Side-chain swaps in a minibinder against a DUF4251 domain-containing protein

The site on this target, a DUF4251 domain-containing protein from Bacteroidota, sets aromatic and aliphatic side chains among lysines, arginines and a few acidic residues. The chemical problem is to cover the nonpolar surface while leaving nearby charges either paired or in water. The structures and binding effects described here all come from computation, and none has been measured.

Target sequence: MKKLILTSALLFFTISIYAQTQLKNFDQLMNALKAGKDVRAVIHYGKCELYSEGVKEDKSPDAIGGMKFDTYEYFDSSVFKGKIPSFVTTSQTVLINHPKYGYVFNYVKIKIRIDGSVEISARYLKQKKFSSRYKVVMDETFKGKINDGSNDGAIFFYSN

Starting design, a helical minibinder of 81 residues: SELERRFIASAESIVRNNDEQTAAEKIRPAVIEFFRLEAAESGEKTPAEARRDADYALRALFMENNNMQEALDRLEEVDLG

Structure prediction before any mutation:
Amino acid sequence: MKKLILTSALLFFTISIYAQTQLKNFDQLMNALKAGKDVRAVIHYGKCELYSEGVKEDKSPDAIGGMKFDTYEYFDSSVFKGKIPSFVTTSQTVLINHPKYGYVFNYVKIKIRIDGSVEISARYLKQKKFSSRYKVVMDETFKGKINDGSNDGAIFFYSN
Amino acid sequence: SELERRFIASAESIVRNNDEQTAAEKIRPAVIEFFRLEAAESGEKTPAEARRDADYALRALFMENNNMQEALDRLEEVDLG
């Protein structure tokens, strides 16, 4: 009885030790995704370069955000004779009621390239009445790098 | 190659002369045609393989870039060497 309880406690303790692993480069990120692990990003927006409507801003908001890879899509560098480097992306779209723009789709895409660069694109899309067309009423891009534990990279990736 | 140069010229015209959403709609058949012609010239791919590769390239192009001007800039980096 006591040996079984101690063994169960040790097993529980070892599971807790492996609950989270930092993914420090593109290969580690892809290996975790291919293994079907839960992957999430922690984004330090203040360490990113911000582009608003394509124009670089002097500063980025000092904020921290998170996003899970509920889905992803990988693209290898075979397209266009290797001119599009390998990358992985995840996106989400949520209908929100914005104080200024009214009902808009809040589109967020995270794109990670094989060189460790990361882009986070955020857009508000207002659907035109009786149409499949839309208007982009906000367009922001945050540019950063994977944090590898040694650099000042803006985006931390973790898996279970 | 001459096919690559003609494709890039076509893509530039599409992006310059159309709004964002229309440019995206018109780029699709242009990419499909480019892959079809390249496969025909090389003889290394069937029409079905060329279409599959074009569809994959289109998804990569649209997901790599945030707008059609960025997509065009990326394509122009391919260089017609």
């Amino acid at each position: 009885m006591k040996k079984l309880i101690l063994t169960s406690a040790l097993l529980f303790f070892t599971i807790s030790i492996y609950a989270q692993t930092q993914l420090k480069n593109f290969d580690q990120l892809m290996n975790a995704l291919k293994a079907g692990k839960d992957v999430r990003a922690v984004i330090h927006y203040g360490k990113c370069e911000l582009y608003s409507e394509g124009v670089k801003e002097d500063k980025s908001p000092d904020a921290i955000g998170g996003m899970k890879f509920d889905t992803y899509e990988y693209f290898d560098s075979s397209v266009f004779k290797g001119k599009i480097p390998s990358f992985v992306t995840t996106s989400q779209t949520v209908l929100i009621n914005h104080p200024k723009y009214g009902y808009v789709f809040n589109y967020v895409k995270i794109k990670i390239r094989i060189d460790g660069s990361v882009e986070i694109s955020a857009r508000y899309l207002k659907q035109k009445k009786f149409s499949s067309r839309y208007k982009v009423v906000m367009d922001e891009t945050f540019k950063g790098k994977i944090n590898d534990g040694s650099n000042d990279g803006a985006i931390f990736f973790y898996s279970n | 190659s001459e096919l690559e140069r003609r494709f890039i010229a076509s893509a530039e015209s599409i992006v310059r002369n159309n709004d964002e959403q229309t440019a995206a709609e018109k780029i699709r058949p242009a990419v499909i045609e480019f892959f079809r012609l390249e496969a025909a010239e090389s003889g290394e791919k069937t029409p079905a393989e060329a279409r599959r590769d074009a569809d994959y390239a289109l998804r990569a192009l649209f997901m790599e870039n945030n707008n059609m001007q960025e997509a065009l800039d990326r394509l122009e980096e391919v260089d017609l060497g």

Trial 1. The swap M63A shortens a methionine in binder helix 3 that lies against target F75, F87, T89 and K109. With the starting design as the baseline, predicted affinity stays about level, and M63 is kept. Alanine still meets F75 and F87 and retains the backbone hydrogen bond to K109, which may be why the longer side chain is dispensable.

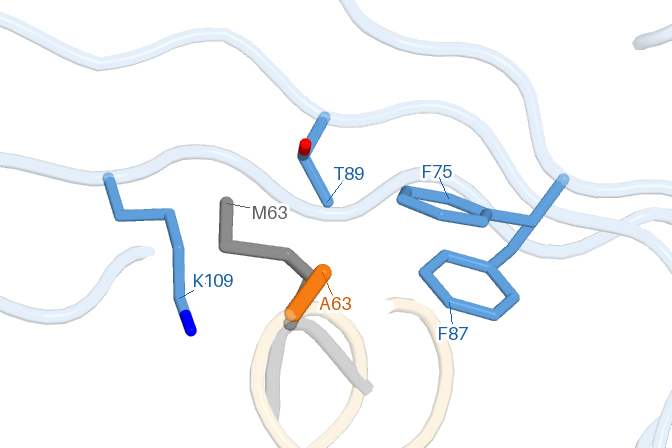
M63A beside target F75, F87, T89 and K109, with the old side chain in gray, the new one in orange and target residues in blue. Each close-up shows one of several predicted models, with close polar atoms joined by dashes; some don't hold up in repeat predictions, and the text doesn't count them.

Trial 2. E77Q removes the charge from a glutamate in binder helix 4 that only grazes target K83. According to the structural model, binding is essentially unaffected, and E77 stays. The glutamine finds no lasting partner, suggesting a peripheral position. Elsewhere, binder L80 gains contact with target K83, while binder L61 leaves target I84.

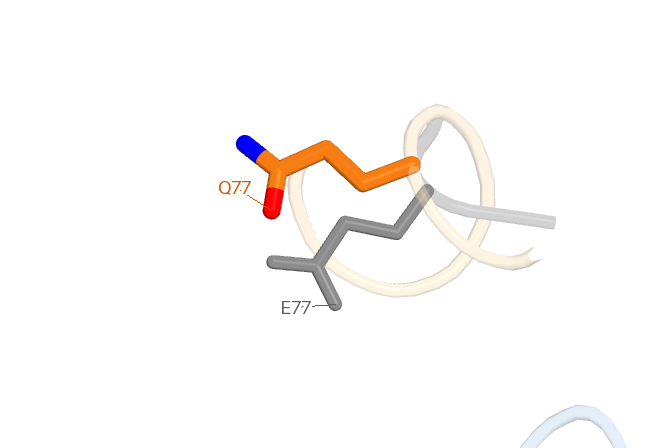
E77Q, with no target residue near enough to be drawn.

Trial 3. L75K puts a lysine in binder helix 4 where leucine rests on target F80. When it is introduced, predicted binding is weakened, so L75 is retained. The variant cannot be placed reliably on the target, leaving its contacts unknown. A charge here plausibly disrupts nonpolar packing, either against F80 or within the binder.

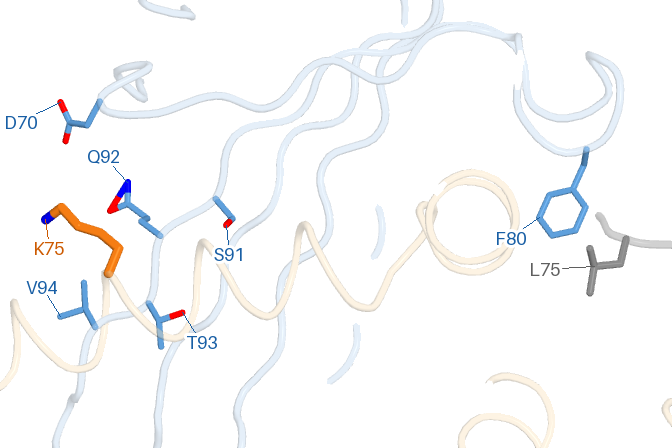
L75K superimposed on the earlier design's pose, with target D70, F80, S91, Q92, T93 and V94.

Trial 4. D79Y replaces an aspartate in binder helix 4 that has no stable contact with the target. The swap is predicted to strengthen binding, and the variant becomes the best design so far. The tyrosine lies against target F80 and K81, as binder V78 now does too, although packing is lost between binder L61 and target I84 and between binder E64 and target K111. The ring probably helps by covering the phenylalanine and the hydrocarbon part of the lysine.

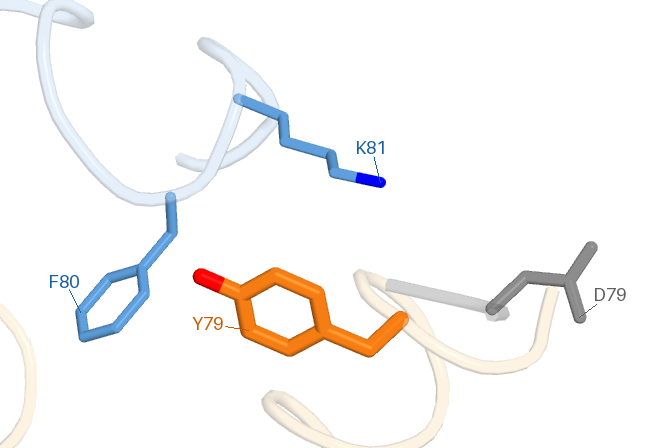
D79Y with target F80 and K81, the old binder superimposed on the new pose.

Trial 5. M63A is tried again, now with binder Y79 present and the methionine still touching target F75, F87, T89 and K109. Its computed effect, judged against the best design so far, is neutral, and it is not carried forward. Alanine again keeps F75, F87 and the backbone bond to K109, supporting the inference that the rest of the methionine adds little.

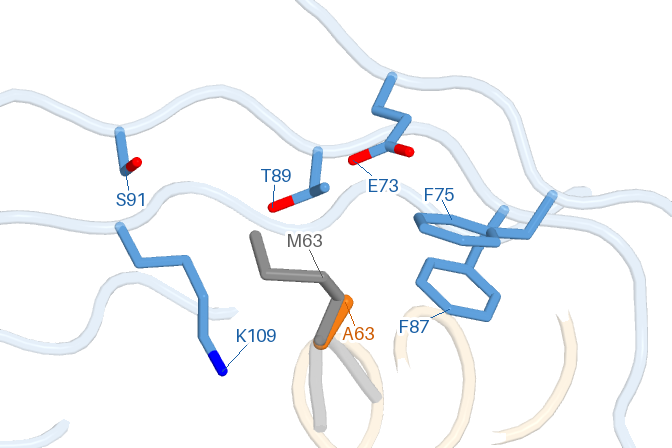
M63A with target E73, F75, F87, T89, S91 and K109.

Trial 6. L61M exchanges a leucine in binder helix 3, now in contact with target F80, for the more flexible methionine. Predicted affinity remains at baseline, and L61 stays. Methionine only brushes F80, and nearby packing shifts: binder A60 takes over target V79 and F80 from binder A57. Such gains and losses may roughly cancel.

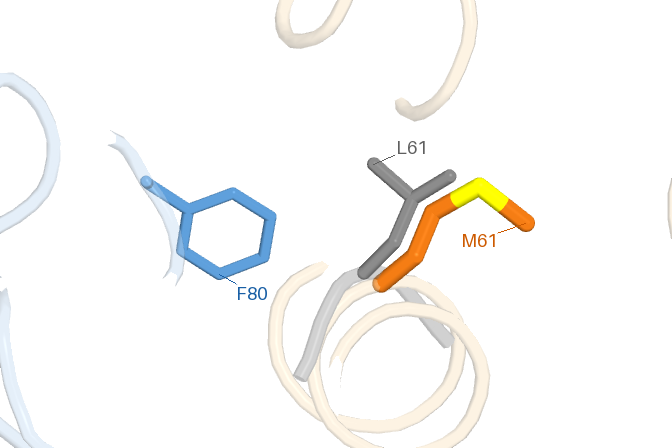
L61M with target F80.

Trial 7. V78W enlarges a valine in binder helix 4 that sits against target F80, K81 and K83 and makes a backbone hydrogen bond to K83. In the model, binding decreases, and V78 is kept. Tryptophan touches F80 and I84 but gives up K81 and K83, while binder R74 loses its contact with I84. The indole appears too bulky to preserve the close fit of valine along this target loop.

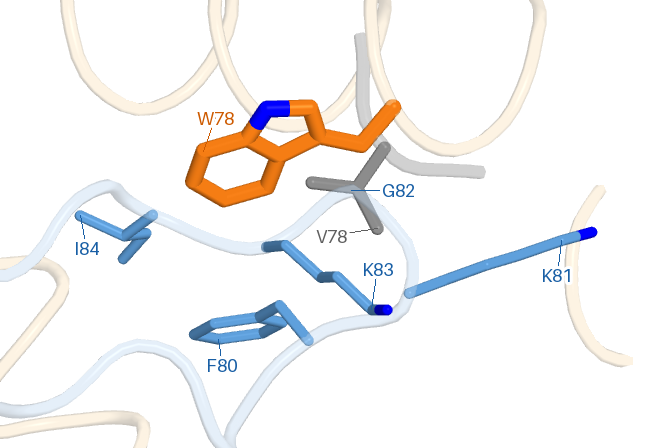
V78W with target F80, K81, G82, K83 and I84.

Trial 8. Q21Y replaces a glutamine in binder helix 2 that lies along target R133 and Y134 and hydrogen-bonds to the Y134 backbone. With tyrosine introduced, predicted binding is essentially unchanged, so Q21 remains. The ring keeps only the contact with R133, and the contacts do not explain why losing Y134 costs so little.

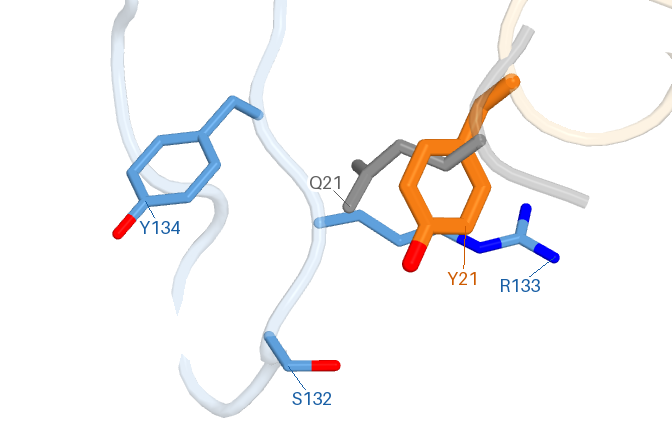
Q21Y with target S132, R133 and Y134.

Trial 9. A57F adds a phenyl ring to an alanine in binder helix 3 that touches target V79 and F80. The swap is predicted to strengthen binding greatly, and it joins D79Y in the best design so far. Phenylalanine meets the same partners, and binder A60 and E64 now also reach F80. Fuller burial of this nonpolar patch is the likely reason. It apparently outweighs the loss of binder Y56's hydrogen bond to the target D76 backbone and of binder M63's packing against target F87 and K109.

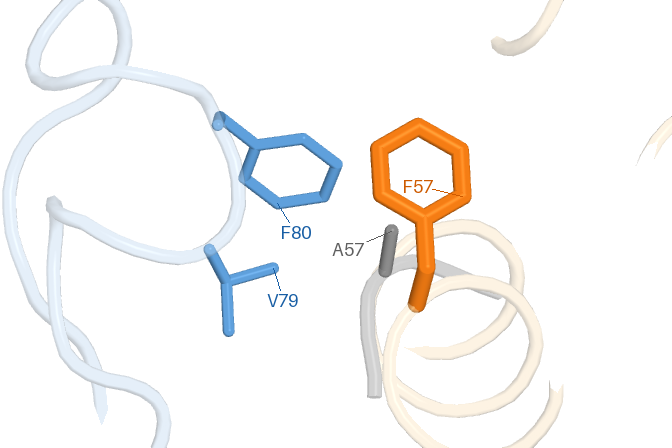
A57F with target V79 and F80.

Trial 10. N66D places a negative charge on a binder loop residue that hydrogen-bonds to target K109 and E119 and, through the backbone, to R123. The computed effect is a reduction in binding, and N66 is retained. Aspartate forms a salt bridge with K109 and a hydrogen bond to target S121, but it also sits close to the acidic E119, and binder F57 loses contact with target V79. Repulsion probably outweighs the new ion pair, whereas a neutral amide can bond to both charges.

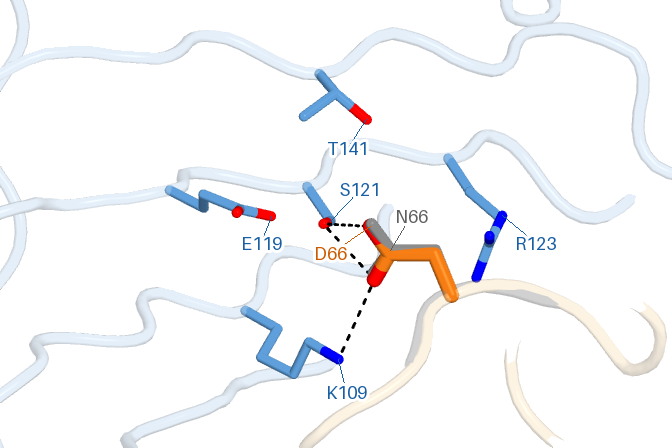
N66D with target K109, E119, S121, R123 and T141.

Trial 11. D19L puts leucine in place of a binder loop aspartate that forms a salt bridge with target R133. Relative to the best design so far, it lowers predicted affinity and is set aside. Leucine makes no persistent contact with the target. The lost charge pair is the likely cost, and a new contact between binder E64 and target I84 does not make up for it.

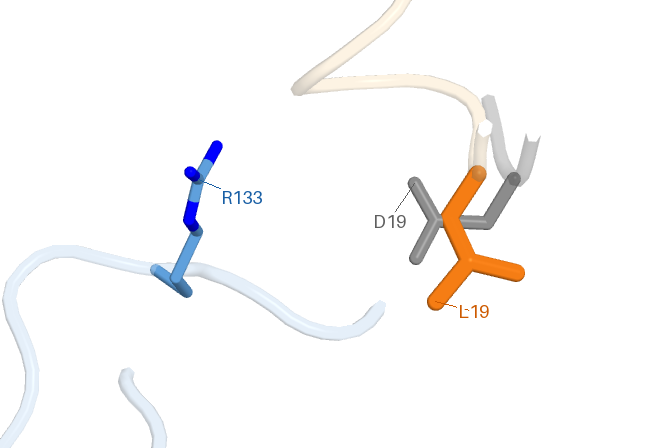
D19L with target R133.

Trial 12. D19P replaces the same aspartate, the partner of target R133, with proline. According to the structural model, binding decreases, and D19 stays. Proline also fails to engage the target, and binder Q21 loses a hydrogen bond to the target S132 backbone. Its ring may alter the loop, but the missing salt bridge is the simplest explanation for both swaps at this position.

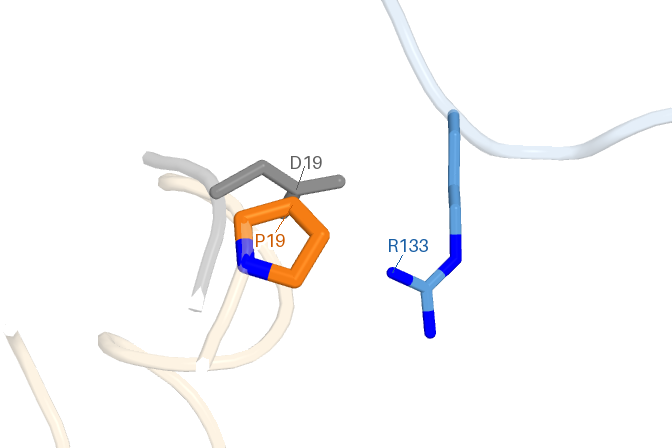
D19P with target R133.

Trial 13. R74V removes an arginine in binder helix 4 that touches target I84 and lies near target R113. When valine is introduced, predicted binding improves, and the swap is carried forward with A57F and D79Y. Valine fits against both F80 and I84 of the target, and binder E64 also gains contact with I84. Relief of repulsion between the arginines and added nonpolar packing may both contribute, and this trial cannot separate them.

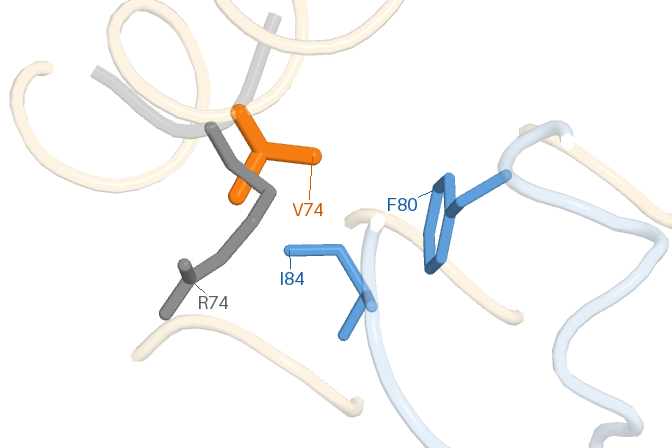
R74V with target F80 and I84.

Trial 14. E38D shortens a glutamate in binder helix 2 that paired with target K81 in the starting design but now only skims it. The predicted effect on binding is neutral, and E38 is kept. Aspartate has no regular partner on the target, but there was probably little interaction left to lose.

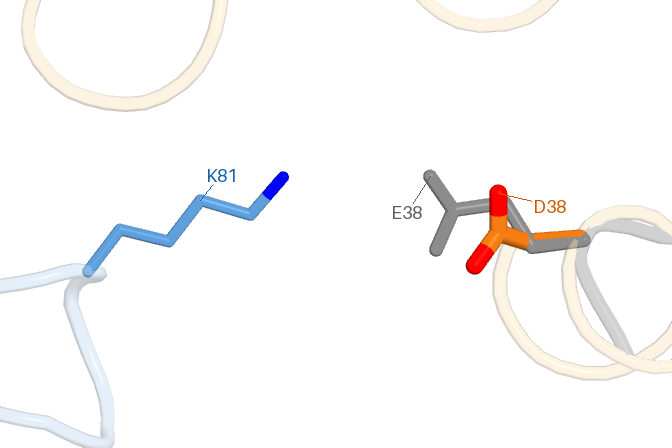
E38D with target K81.

Trial 15. R59N replaces an arginine in binder helix 3 that forms a salt bridge with target E73 and leans on target F75. Computed affinity holds near baseline, and R59 remains. Asparagine keeps the F75 contact without the salt bridge, and binder F57 loses contact with target V79. This ion pair may bring little net benefit, as is common when both charges are well solvated on their own.

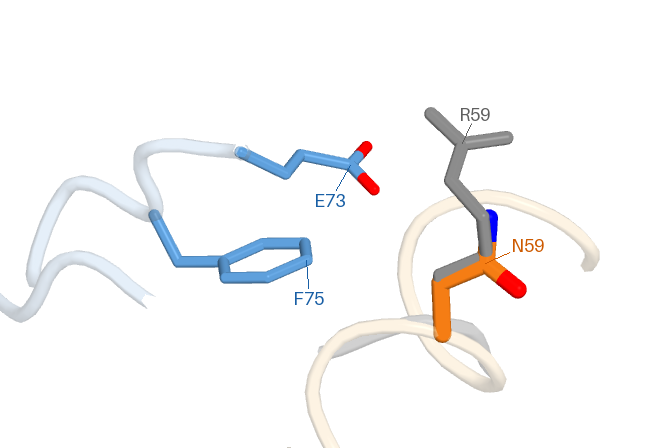
R59N with target E73 and F75.

Trial 16. F57W enlarges the ring in binder helix 3 that covers target V79 and F80. The swap is predicted to weaken binding, so F57 stays. Tryptophan keeps both partners and adds a hydrogen bond to the V79 backbone, but binder A60 loses V79 and binder E64 loses F80. The indole seems to crowd out its neighbours, suggesting that phenylalanine fills a space that alanine underfills and tryptophan overfills.

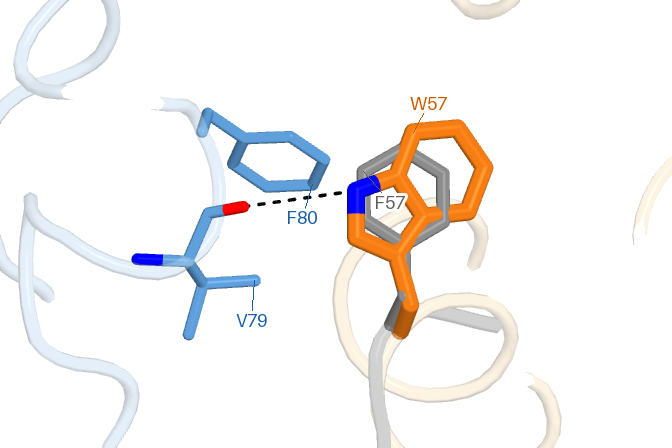
F57W with target V79 and F80.

The best design overall carries A57F/R74V/D79Y. It is predicted to bind far better than the starting design, and its interface is modelled with confidence.

Final sequence: SELERRFIASAESIVRNNDEQTAAEKIRPAVIEFFRLEAAESGEKTPAEARRDADYFLRALFMENNNMQEALDVLEEVYLG

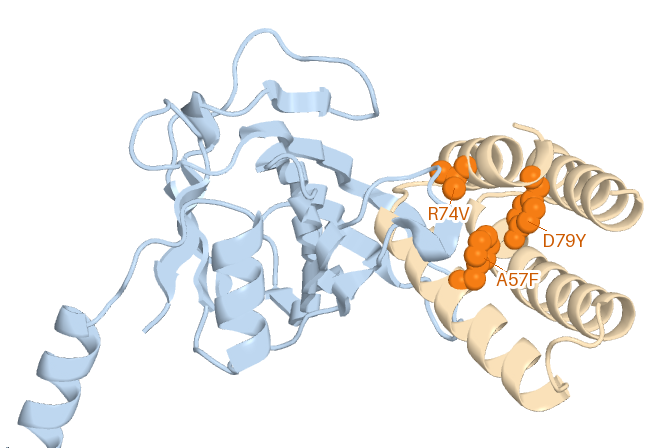
The whole final complex, with the target in pale blue, the binder in pale orange and the A57F/R74V/D79Y side chains as orange spheres.

The predictions favor a binder that surrounds target V79, F80 and I84 with nonpolar side chains of suitable size. On the binder, that means phenylalanine at 57, valines at 74 and 78, leucine at 75, and a tyrosine at 79, which in the final model rests on the adjacent target K81. Among the polar contacts, they favor aspartate at binder position 19 to pair with target R133, and neutral asparagine at 66 to link target K109 and E119. Binder Y56 and E64 also sit in the interface, the latter paired with target K111 and R113, but no swap tests them. Binder positions 21, 38, 59, 61, 63 and 77 tolerate the swaps tried. The predictions argue against tryptophan at 57 or 78, lysine at 75, loss of the acid at 19, and like charges facing target E119 or R113.